# Side-chain swaps in a minibinder against a PqqD family protein

The target is a PqqD family protein from a Myxococcales bacterium.

Target sequence: MSQINLPQRSQMASFERFDGEMIVVKSDEAVMRVLNPVGAFIFERLDGRMNLNDLVQAITETFAVSPEVATADLERFIEDLSRRGLLAADRV

Starting minibinder: QERAYRRFFRRALRIFQEEAREEGIDPRIDYIGLSAGPYDYDDYTEAEARALFERLRRFFRRFLRRLRERRERERERER

Predicted structure:
């Protein structure tokens, strides 16, 4: 995971940022997903162009957290998104 | 200590959820995210909070409209 490209956002997901928070919805579900500021920061950057190390560095540069904390939190967050179907399947 | 921004945002969403329930739609709100700790910022003035509330309300109404239209099409196919 650490040396490969991160998964991309699902193209079925629509999102909009409301300054700090982000709301993500899939039109086929009656669920509104709410991401906090760092979650929104991450989700916006899951566009297939960054690997794990790039995003961890961006997090540490933007927020006052260690790379170790950022890495662990990012990996957990990616898993959370995957379980909710908010990441693209591996076909693009 | 809870920040005014985060408390405001969650409160607004609860209001919208209640409005949806009055229309017979029960959308679930699912908070996904990292610990709030050092990642969270920002306070809003009252004017900024009011403007944000109206933006959220328009977004939420659009979401509910799409859900309602989709459910109606599904019911018609099931008949």
């Amino acid at each position: 995971m650490s040396q490969i490209n991160l998964p991309q956002r699902s193209q079925m997901a629509s999102f909009e940022r409301f300054d700090g928070e982000m709301i993500v919805v899939k039109s086929d579900e009656a669920v509104m997903r709410v991401l906090n500021p760092v979650g929104a920061f991450i989700f916006e950057r899951l566009d297939g162009r960054m690997n794990l190390n790039d995003l961890v560095q961006a997090i540490t540069e933007t927020f006052a957290v260690s790379p170790e904390v950022a890495t662990a939190d990012l990996e957990r967050f990616i898993e959370d998104l995957s379980r909710r179907g908010l990441l693209a399947a591996d076909r693009v | 200590q809870e920040r005014a921004y985060r408390r405001f945002f969650r409160r607004a969403l609860r209001i919208f959820q209640e409005e949806a329930r009055e229309e017979g739609i029960d959308p679930r709100i699912d908070y996904i995210g990292l610990s709030a700790g050092p990642y969270d910022y920002d306070d809003y003035t009252e004017a900024e909070a009011r403007a944000l509330f109206e933006r959220l309300r328009r977004f939420f109404r659009r979401f509910l409209r799409r859900l309602r239209e989709r459910r109606e099409r599904e019911r018609e196919r099931e008949r």

All structures and effects described here were computed, and none was measured in an experiment.

## The second helix and the loop before it

The first mutant, F59->N in the binder's second helix, was predicted to bind worse than the starting design. F59 had lain against target E16, F18, I23 and V25, and without it no reliable binding mode emerged. A small polar amide was probably a poor cover for this largely hydrophobic surface.

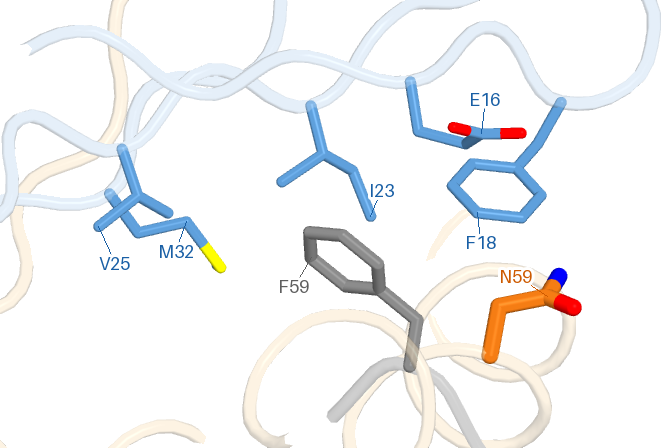
F59->N beside target E16, F18, I23 and V25, with the old side chain gray, the new one orange and the target's residues blue. Only one of the repeated predictions is pictured each time, with dashes for its possible hydrogen bonds; only those that persist from model to model count as bonds in the text.

Y44->E/R70->N left the modelled interface about as good as before. The loop residue Y44 gave up its hydrogen bond and packing with target D19, while position 70, in the second helix, traded contact with target D28 for a graze of S27. Both original contacts appeared dispensable.

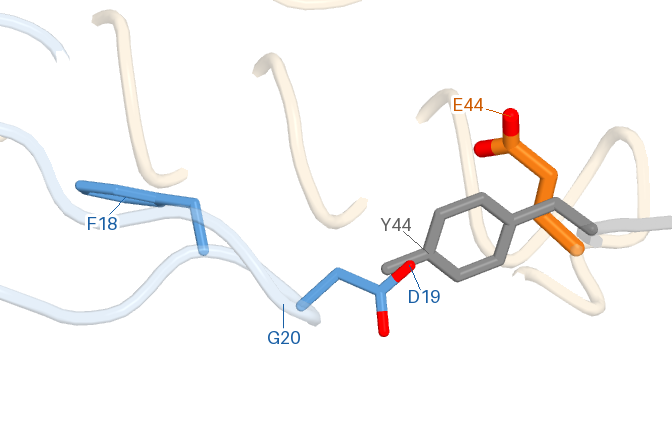
Y44->E near target F18, D19 and G20.

Y41->W, in the same loop, was also predicted to be neutral. The tyrosine had touched target F63, whereas the larger indole lay against E21, N36 and P37, exchanging one surface for another. The starting sequence remained the working design.

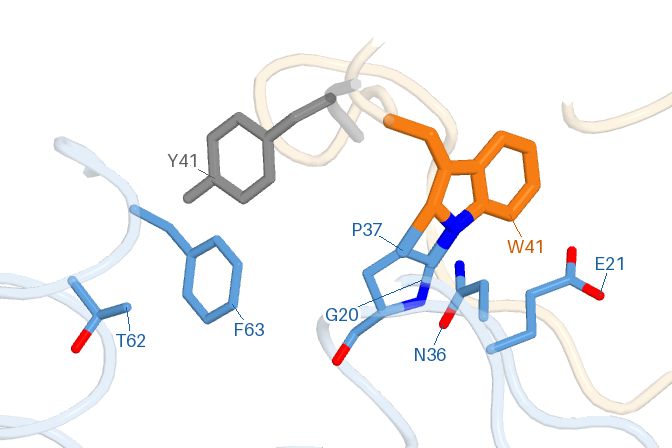
Y41->W among target E21, N36, P37 and F63.

## The strand and the surfaces flanking it

I32->Q, in the binder's strand, was predicted to destabilize the complex. I32 had made a backbone hydrogen bond with target V34 and nestled among R33, L35, F77 and R84. The mutant could not be placed with confidence, which suggested that this partly hydrophobic pocket disfavored a polar side chain.

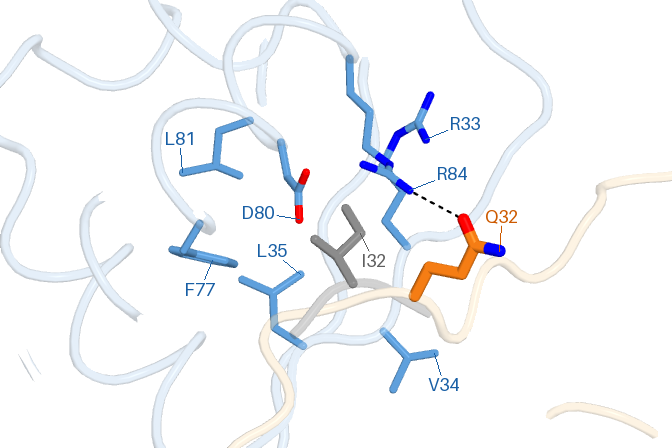
I32->Q beside target R33, L35, F77 and R84.

With the loop swap Y39->N, predicted binding hardly changed. The tyrosine had hydrogen-bonded to target D73 and touched V38, F63 and V65, whereas asparagine met only P37. The binder shifted, and its F8 replaced F9 against target E21 and I23, so the loop's contacts seemed open to rearrangement.

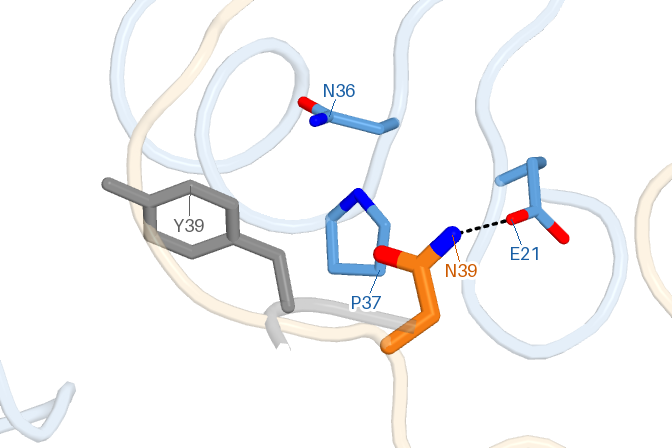
Y39->N near target E21, N36 and P37, with the old binder laid onto the new pose.

The modelled interface neither improved nor deteriorated with L52->F in the second helix. Both side chains rested on target F18, although the binder again shifted. The extra aromatic bulk brought no evident advantage.

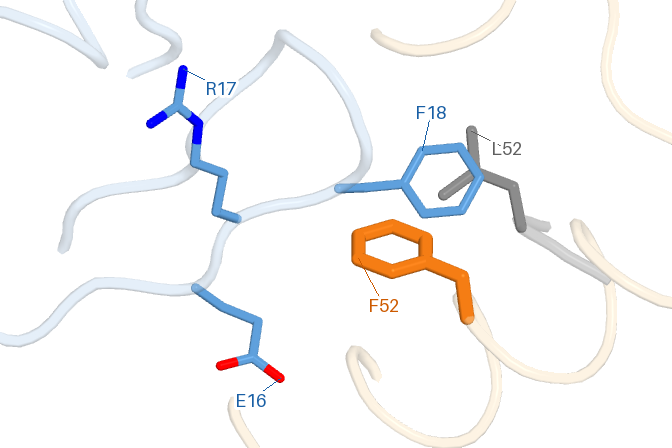
L52->F beside target E16, R17 and F18.

The mutant S35->L/F59->H was predicted to bind worse, and its placement was uncertain. Binder S35, in the loop, had made no consistent contact, so losing F59 from the patch around target F18 was the likelier cause. That would agree with the asparagine result, as histidine is also fairly polar, but the leucine could have contributed.

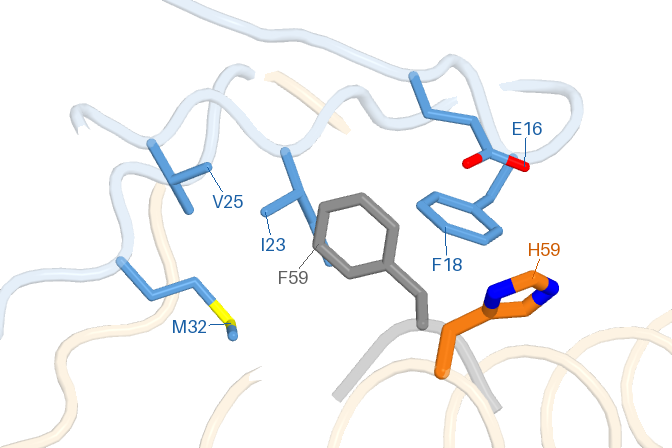
F59->H near target F18, I23 and V25, with the mutant laid onto the earlier design's pose.

The modelled interface deteriorated with D30->W, in the strand. D30 had paired its backbone with target M32 and V34 and formed salt bridges with R33 and R84. No dependable pose was found with tryptophan, plausibly because a bulky neutral ring could not complement those arginines.

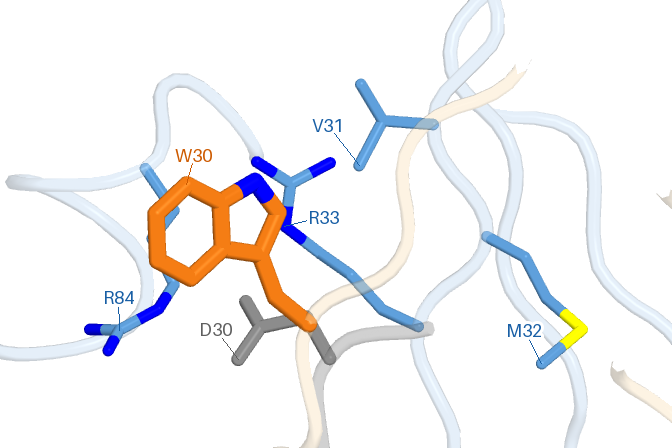
D30->W beside target V31, M32, R33 and R84.

F9->L/R70->Q made little difference to predicted binding. In the binder's first helix, leucine kept the contact of F9 with target V34 but no longer reached E21 or I23. Q70 left target D28 and only brushed S27. New contacts, including binder F60 with target I23, may have compensated.

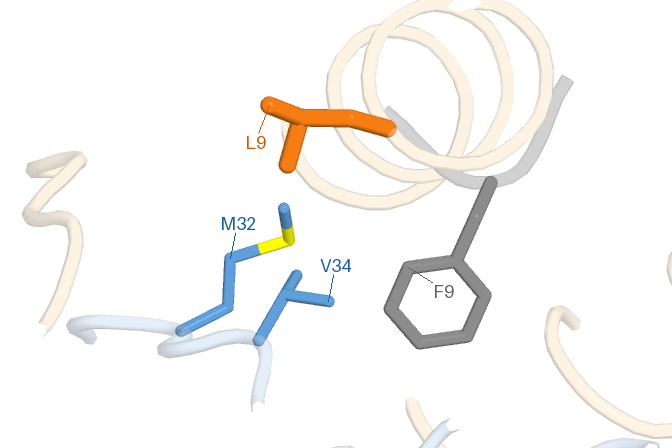
F9->L near target M32 and V34, with the old binder laid onto the new pose.

D40->Y was predicted to leave the stability of the complex much the same. This loop position had lacked a lasting partner, and tyrosine gave it target P37, but the added contact did not pay off. None of the swaps so far was kept.

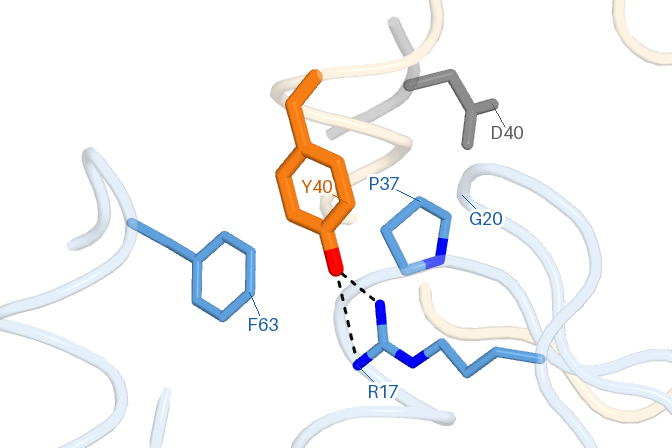
D40->Y near target G20, P37 and F63, with the old binder laid onto the new pose.

## The start of the strand and the second helix

P27->L/D30->E was predicted to bind far better and became the working design. Just before the binder's strand, proline had scarcely reached target A30, whereas leucine lay across A30, V31 and M32. E30 preserved the backbone pairing and the salt bridges to target R33 and R84, and also touched V31. Binder F59 extended its contacts to target S14 and F15. Fuller hydrophobic cover beside the paired strands was a plausible explanation, though this mutant alone could not separate the swaps.

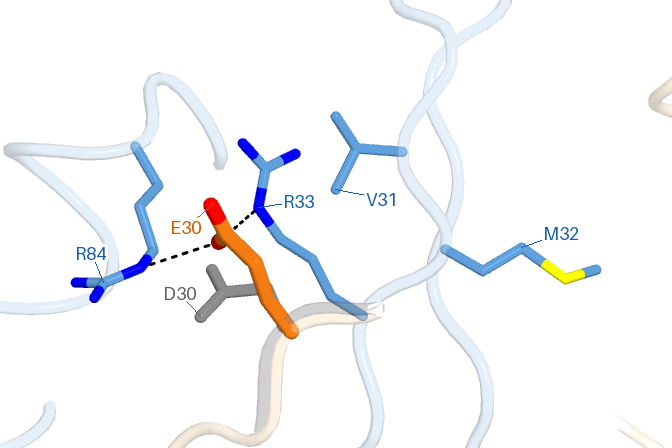
D30->E beside target V31, M32, R33 and R84.

On this background, L52->Y produced no clear change in the modelled interface and was set aside. Tyrosine only skimmed target F18, where leucine had packed, while binder Y41 gained a hydrogen bond to target E21. Like phenylalanine earlier, this ring offered nothing over leucine.

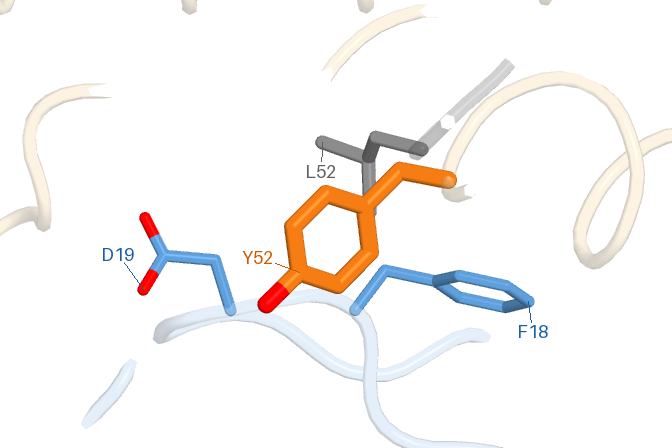
L52->Y near target F18 and D19.

L27->W was predicted to destabilize the complex relative to the working design. Tryptophan still met target A30 and M32 but missed V31, and binder F59 lost its hold on target S14 and F15. The broad, rigid ring perhaps fitted this spot less closely than a branched aliphatic chain.

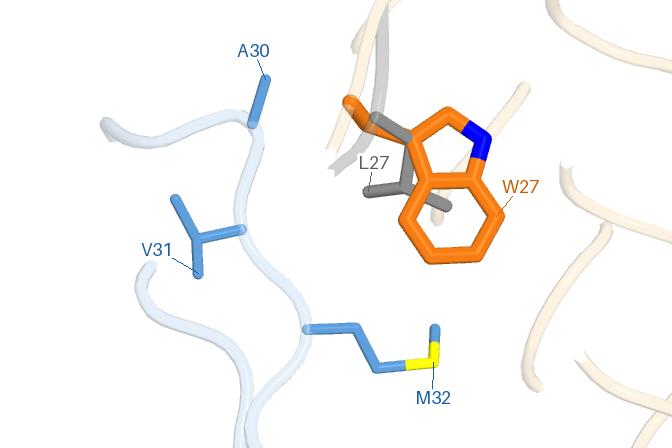
L27->W against target A30, V31 and M32.

The modelled interface improved with L56->M, in the second helix, and this swap was carried forward. Both residues packed against target F18, and the flexible methionine may have followed the ring more snugly. The contacts did not really explain the gain, since the new hydrogen bond from binder Y41 to target E21 had also appeared in the neutral L52->Y mutant.

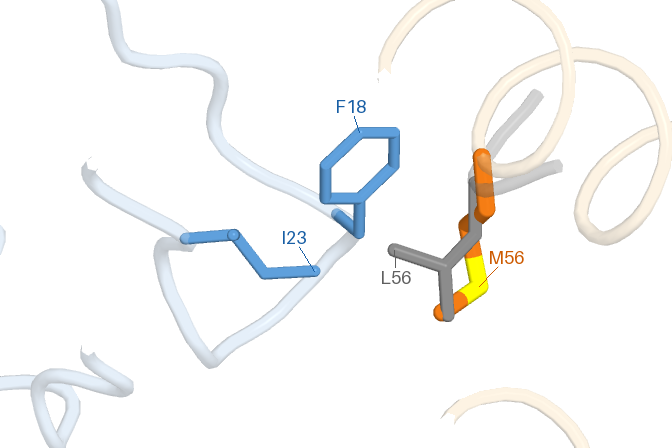
L56->M beside target F18 and I23.

Y31->I/R70->K was predicted to bind about as well as the working design and was not adopted. In the strand, isoleucine made only glancing contact with target V34, on which tyrosine had rested. Lysine retained the arginine's positive charge and its contact with target D28.

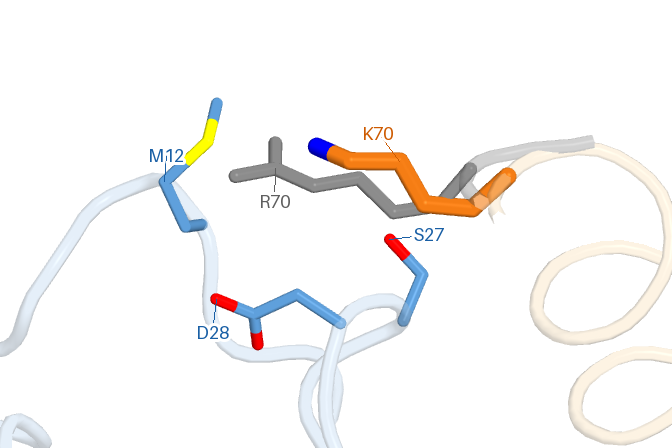
R70->K near target M12, S27 and D28.

For L27->F, the prediction was worse binding. Like tryptophan, phenylalanine kept target A30 and M32 but lost V31, and binder E30 also came away from V31. Together, the aromatic swaps suggested that shape mattered here as well as hydrophobicity.

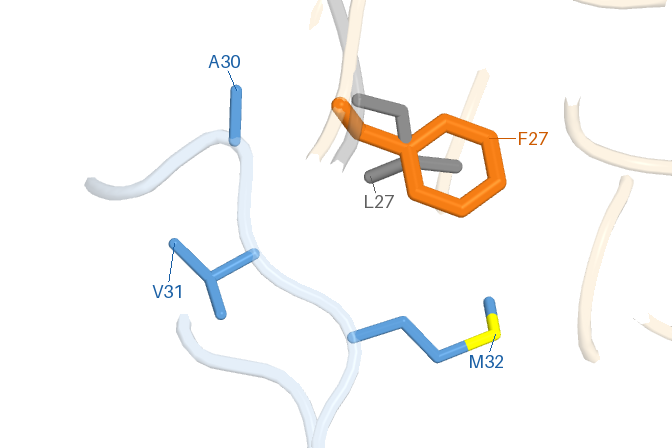
L27->F against target A30, V31 and M32.

## Along the strand and into the loop

E30->D/I32->V had no appreciable effect on the modelled interface, so the working design stayed as it was. Aspartate kept the salt bridges to target R33 and R84, and valine touched the same pocket residues as isoleucine, including target L35 and F77. Tolerance of the return to aspartate pointed to L27 as the main source of the earlier large gain, although the accompanying valine kept this from being a clean test.

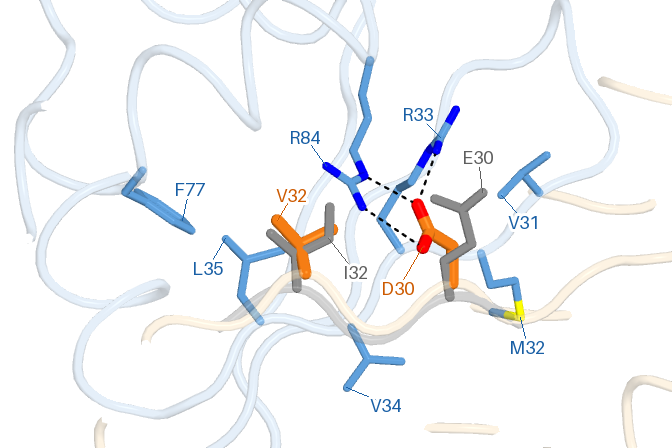
E30->D/I32->V beside target R33, V34, L35, F77 and R84.

G33->D, just past the strand, was predicted to stabilize the complex and joined the working design. Glycine had hardly touched target N36, whereas aspartate packed against it. The new carboxylate sat near the like charge of target E21, but E21 gained a salt bridge with binder R6 and a backbone hydrogen bond from binder Y5. These may have outweighed the repulsion, and replacing glycine may also have steadied the loop.

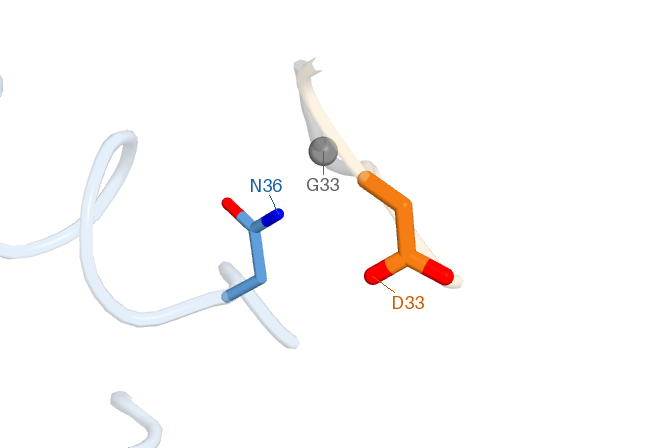
G33->D beside target N36.

Predicted binding was essentially unchanged by R28->E/D42->P, which was not kept. In the strand, E28 maintained the backbone bonds to target A30 and M32 and removed a positive charge from beside R33. In the loop, P42 packed against target D19, where aspartate had placed a like charge. Relieving these apparent repulsions brought no net benefit.

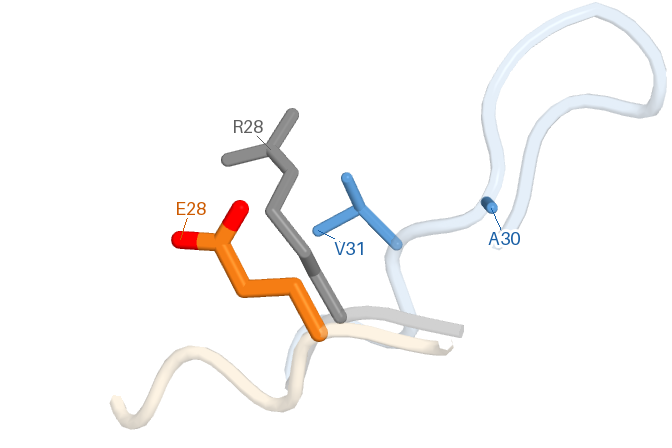
R28->E beside target A30 and V31.

## The whole interface

The best design carried P27->L/D30->E/G33->D/L56->M. It was predicted to bind far better than the starting design, with a confidently modelled interface.

Final minibinder: QERAYRRFFRRALRIFQEEAREEGIDLRIEYIDLSAGPYDYDDYTEAEARALFERMRRFFRRFLRRLRERRERERERER

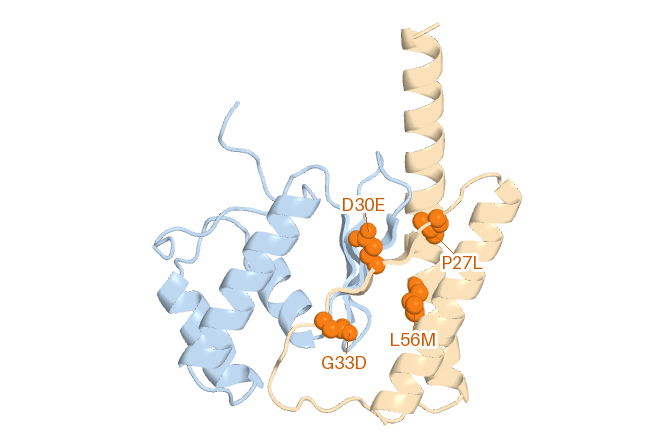
The final complex, with the target pale blue, the binder pale orange and the side chains that differ from the start shown as orange spheres.

The predictions favored a binder whose strand, at positions 28 to 32, paired its backbone with the target stretch from A30 to N36. Around this pairing, they favored leucine at binder position 27 over target A30, V31 and M32, and either acidic residue at 30 facing target R33 and R84. Isoleucine or valine at 32 suited the pocket by target L35 and F77, and aspartate did better than glycine at 33, beside target N36.

The hydrophobic patch around target F18, I23 and V25 was best served by phenylalanine at binder position 59, with methionine at 56 against F18. Binder positions 39 to 42, 44, 52 and 70 tolerated the swaps tried but gained nothing from them. The models argued against polar side chains at 32 and 59, aromatic rings at 27, and tryptophan in place of the acid at 30.